The binder covers a patch of the N-acetyltransferase domain-containing protein from Poribacteria bacterium that is formed mainly by β-strands and neighbouring loops. The strands present a mixture of hydrophobic, small polar and charged side chains, the loops contribute two tryptophans and a methionine, and helical segments add further charges.

Target sequence: MANVVLKRVSPENRDECLALSVADSQQGLVASNAKSLGEAEGNATFHPYAVYEARAPHQDEPRMVGFTMYEVLNGIGFITRIMIDERYQRQGFGRAATAEVIQRLRQDPAVETIATSHLRHNDLAARLFAGLGFREWRPEWASDMPHERVLRLPEGDADPGASSDADQPRR

Starting sequence of the 79-residue minibinder: SREEVLAQMREALREARAEAKAHRGLPKGDFQQKVKEVQKALKKKLRELKGKSPDVTQKDINRFVRQFRYYPFFLRRMQ

All structures and binding effects described here come from evaluating computer-modelled interfaces, and none is measured. Each round applies its substitutions to the running best, initially the starting design, and is compared with it.

## Round 1: N62R + R76K

N62R + R76K, both in binder helix 3, outperforms the starting design in silico and becomes the running best. The starting design cannot be placed reliably on the target, and neither new side chain holds a persistent contact, so the contacts leave this gain unexplained.

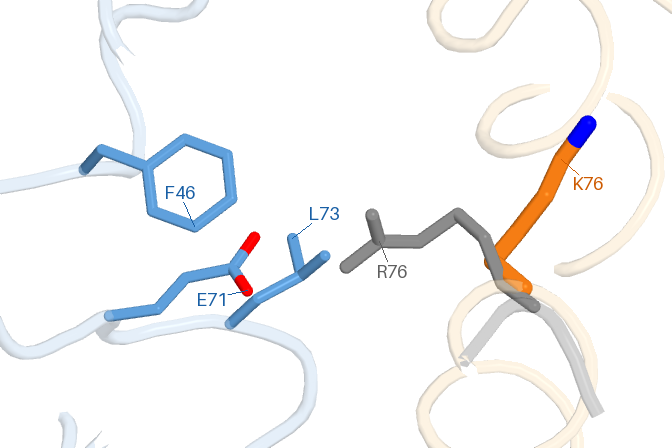
R76K with target F46, E71 and L73; in the close-ups, old side chains are gray, new ones orange and target residues blue. Only one of the repeated predictions is pictured each time, with dashes for its possible hydrogen bonds; some don't hold up in repeat predictions, and the text doesn't count them.

## Round 2: R66M + P72L + F74V

R66M + P72L + F74V is predicted to boost binding and is carried forward. Binder F74 lies against target I76, F78, W137, W141, M145 and V150, whereas the smaller V74 meets target W141, M145 and E148 in a shifted pose. Also in helix 3, position 66 only grazes the target and position 72 has no stable partner, before or after. Valine may let the helix settle differently, and removing proline may regularize its backbone, but these contributions cannot be separated.

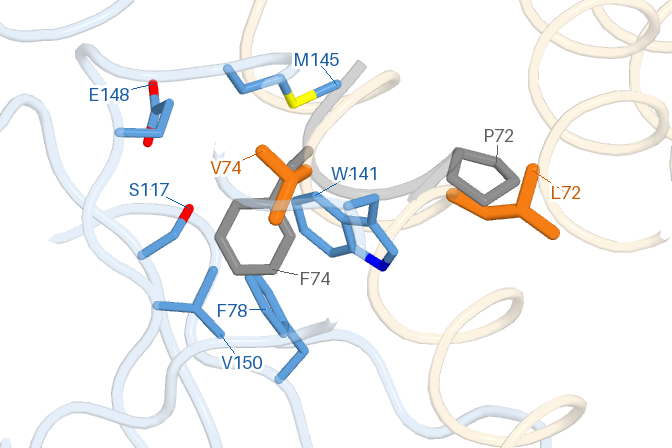
F74V + P72L, with the old binder overlaid on the new pose, near target F78, W141, M145 and E148.

## Round 3: Q67E

Predicted affinity is higher with Q67E, which joins the running best. Binder Q67 touches target W137, P139 and E140 and hydrogen-bonds to that loop, while E67 makes no lasting contact. The salt bridges also rearrange: binder R10 and R17 initially pair with target E140 and D144, respectively; afterwards, binder R14 and R17 pair with target E140, and binder K21 with target D144. The benefit may therefore be indirect.

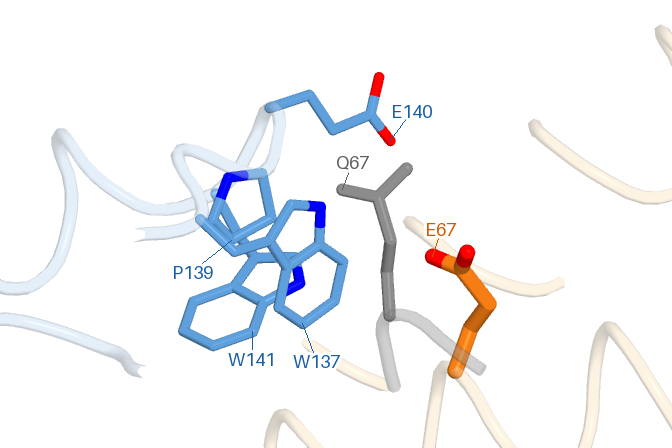
Q67E beside target W137, P139, E140 and W141.

## Round 4: M66K + M78Q

The variant with M66K + M78Q is predicted to bind better, and both substitutions are kept. Like methionine, binder K66 rests on target I76, but it adds a salt bridge to target E112 and a hydrogen bond to target T113. Binder position 78, at the end of helix 3, touches target M145 either way. Lysine, a greasy stem with a charged tip, is the likelier contributor, although it is not tested alone.

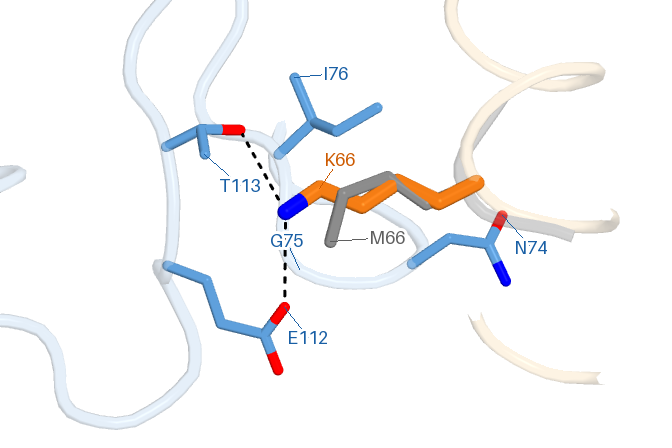
M66K with target I76, E112 and T113.

## Round 5: R77Q

R77Q outperforms the running best in silico and is retained. In helix 3, binder R77 hydrogen-bonds to target T80 and S117 but sits close to the positive target R81. Q77 gives up those bonds, stays against target F78 and hydrogen-bonds to that arginine instead. Relief of charge repulsion plausibly explains the gain.

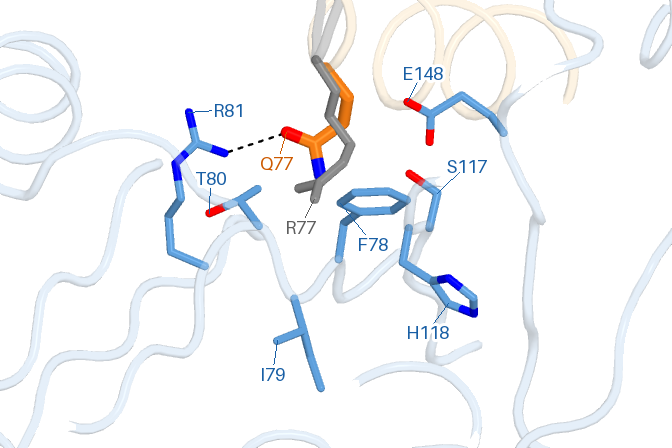
R77Q among target F78, T80, R81 and S117.

## Round 6: Y71M

Y71M is predicted to diminish binding and is discarded. Binder Y71, in helix 3, lies against target W141, D144 and M145 and hydrogen-bonds to the aspartate. Methionine retains only the tryptophan contact, suggesting that this site rewards a broad ring bearing a hydroxyl group.

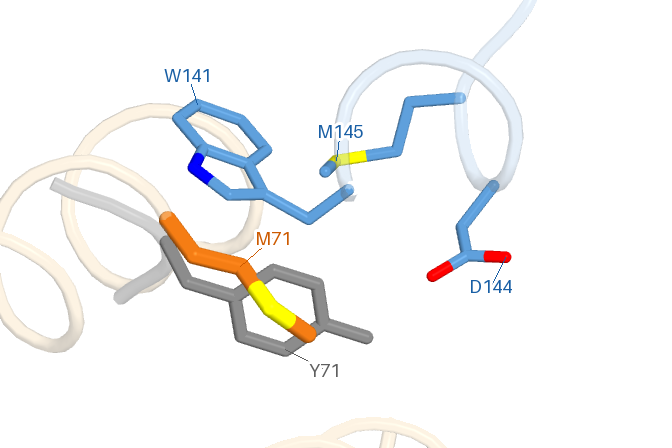
Y71M with target W141, D144 and M145.

## Round 7: R17M + K21R + R24M

Predicted affinity is essentially unchanged by R17M + K21R + R24M, so the running best stands. In binder helix 1, M17 still touches target W141 but loses the salt bridge to target E140, while R21 preserves the bridge to target D144. Binder loop position 24 loses only a marginal contact. New contacts elsewhere, including binder Y70 with target W141, may offset the missing bridge.

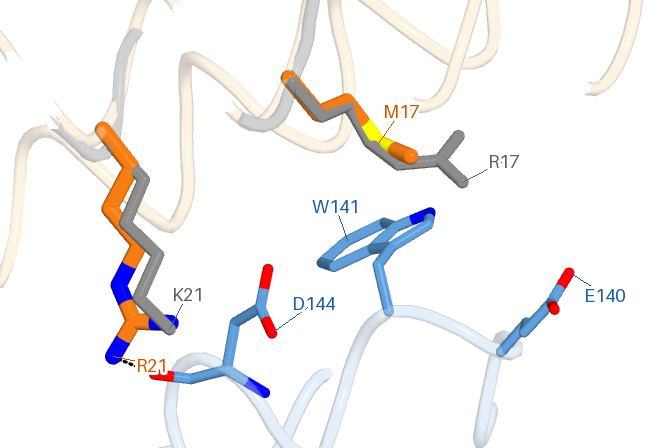
R17M + K21R near target E140, W141 and D144.

## Round 8: E67D + V74F

With E67D + V74F, the design is predicted to bind far worse and is dropped. Binder V74 nestles among target F78, S117, W141, M145, E148 and V150, whereas binder E67 is peripheral. The variant has no dependable pose to inspect. Crowding by phenylalanine would be consistent with round 2, but aspartate, a poor helix former, may also contribute.

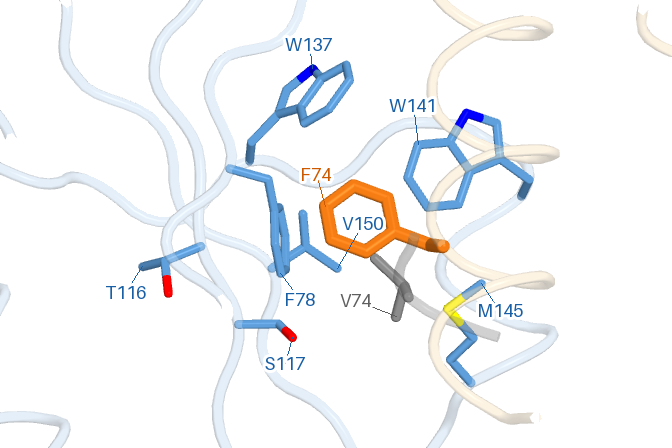
V74F amid target F78, S117, W141, M145 and V150.

## Round 9: Y71R + K76E

Y71R + K76E underperforms severely in silico and is not kept. In the running best, binder Y71 engages target W141, D144 and M145, and binder K76 forms a salt bridge with target E71. The variant cannot be positioned with confidence. Losing the aromatic ring and setting one glutamate opposite another are both plausible causes.

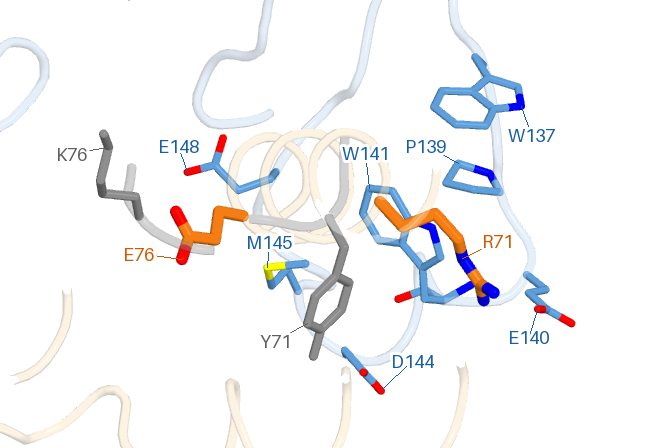
Y71R + K76E, overlaid on the earlier design's pose, with target W141, D144 and M145.

## Round 10: K28R + E67Q

K28R + E67Q performs about as well as the running best in silico and is not adopted. In binder helix 2, R28 keeps lysine's salt bridge to target E39 and remains near the like-charged target K35. Either residue at binder position 67 merely brushes target W137 and W141. Glutamate's advantage in round 3 is not evident in this combination.

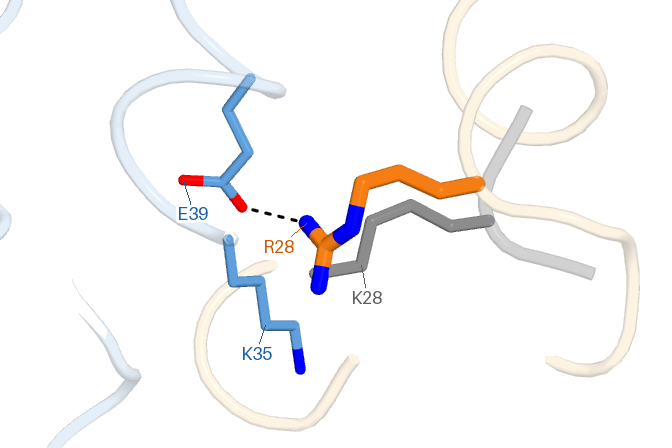
K28R with target K35 and E39.

## Round 11: K28S + K66F + L75I

Predicted affinity is much lower for K28S + K66F + L75I, and the running best stays. Binder S28 loses the salt bridge to target E39. Binder F66 reaches target A115 and W137 but cannot reproduce lysine's polar bonds to target E112 and T113, while binder I75, like leucine, touches target M145. The pose moves, and the salt bridges of binder R17 and K21 also break. Added hydrophobic contact apparently fails to repay these combined losses.

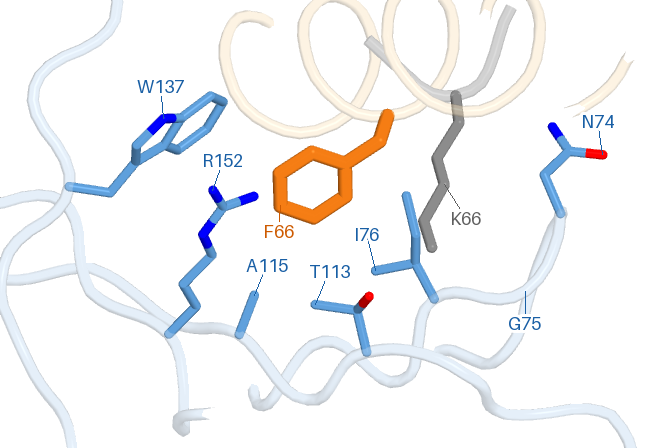
K66F with target I76, T113, A115 and W137.

## Round 12: R17Y + F73L

R17Y + F73L is predicted to diminish binding sharply and is rejected. Binder F73, in helix 3, spans target E71, L73, I76 and F78, of which leucine reaches only the last two. Binder Y17 stays on target W141 without the bridge to target E140. Because losing that bridge is tolerated in round 7, F73L is the likelier cause.

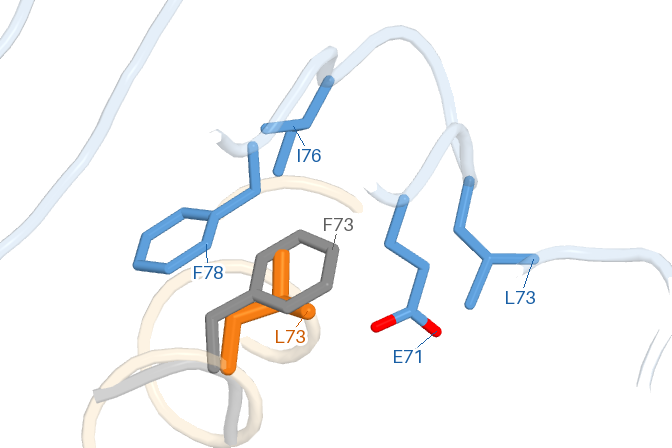
F73L against target E71, L73, I76 and F78.

## Round 13: F73G

F73G underperforms by a wide margin in silico and is set aside. Of the patch that phenylalanine covers, glycine only skims target F78, and the salt bridges of binder K21 and K28 disappear too. This single substitution shows that binder F73 matters to the prediction, probably through hydrophobic burial, although glycine may also loosen the helix.

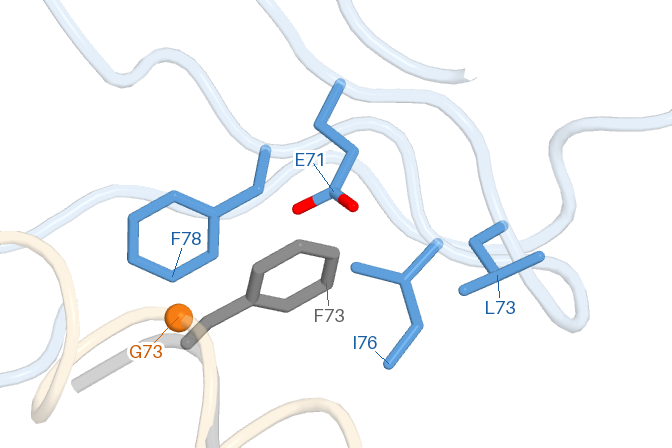
F73G with target E71, L73, I76 and F78.

## Round 14: F73L + L75Y

The F73L + L75Y variant is predicted to bind much worse, leaving the running best in place. Leucine at binder position 73 keeps target E71, I76 and F78 but misses target L73. Binder Y75 still touches target M145, while binder Y71 loses its hydrogen bond to target D144. Leucine again seems a poor stand-in for the ring, though neither round isolates it.

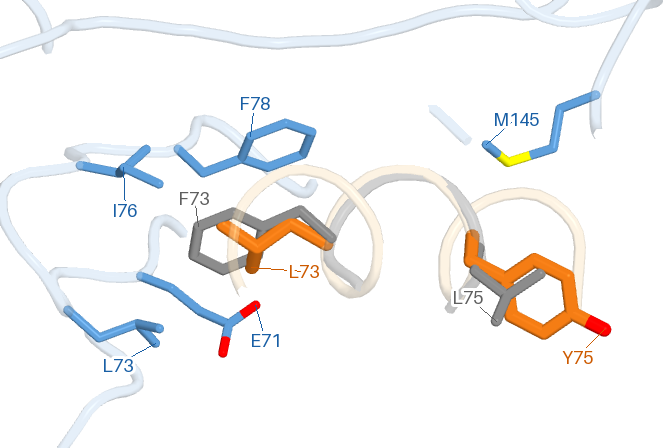
F73L + L75Y near target E71, L73, I76, F78 and M145.

## Round 15: V74L

Predicted affinity is far lower with V74L, which is not retained. Binder L74 keeps target W141, M145 and V150 but loses target F78, S117 and E148, and binder K66 and R69 shed contacts as well. The site appears to suit compact, β-branched valine, with a longer side chain disturbing how the helix sits.

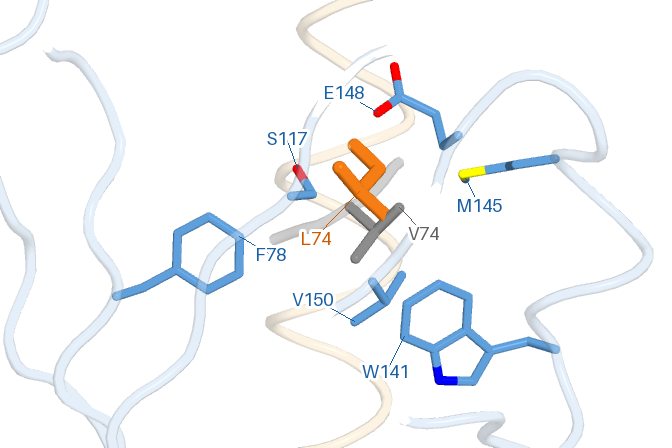
V74L among target F78, S117, W141, M145, E148 and V150.

## Final design

The overall best is the design from round 5, which is predicted to bind far better than the start. It carries N62R + R66K + Q67E + P72L + F74V + K76 in place of arginine, together with R77Q + M78Q.

Final sequence: SREEVLAQMREALREARAEAKAHRGLPKGDFQQKVKEVQKALKKKLRELKGKSPDVTQKDIRRFVKEFRYYLFVLKQQQ

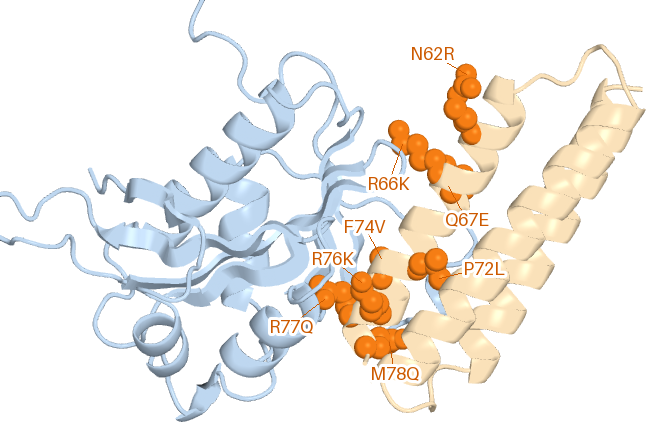
The final complex, with the target pale blue, the binder pale orange and side chains that differ from the start as orange spheres.

The predictions favor an interface carried by binder helix 3, with phenylalanine at 73 across the target's hydrophobic strand residues, compact valine at 74 between target F78 and W141, and tyrosine at 71 hydrogen-bonding to target D144. Binder R69 and Y70 extend this surface but are never varied.

Around that core, the favored design complements the target's charges. Binder K66 and K76 face target E112 and E71, neutral binder Q77 adjoins target R81, and binder R17, K21 and K28 pair with target E140, D144 and E39, respectively. Arginine appears acceptable at binder positions 21 and 28.

The predictions argue against enlarging binder residue 74, shrinking 73, removing the ring at 71 or placing arginine at 77. Combinations that remove or reverse the binder's positive charges at 28, 66 or 76 also fare poorly, although the cost of each substitution alone is unresolved.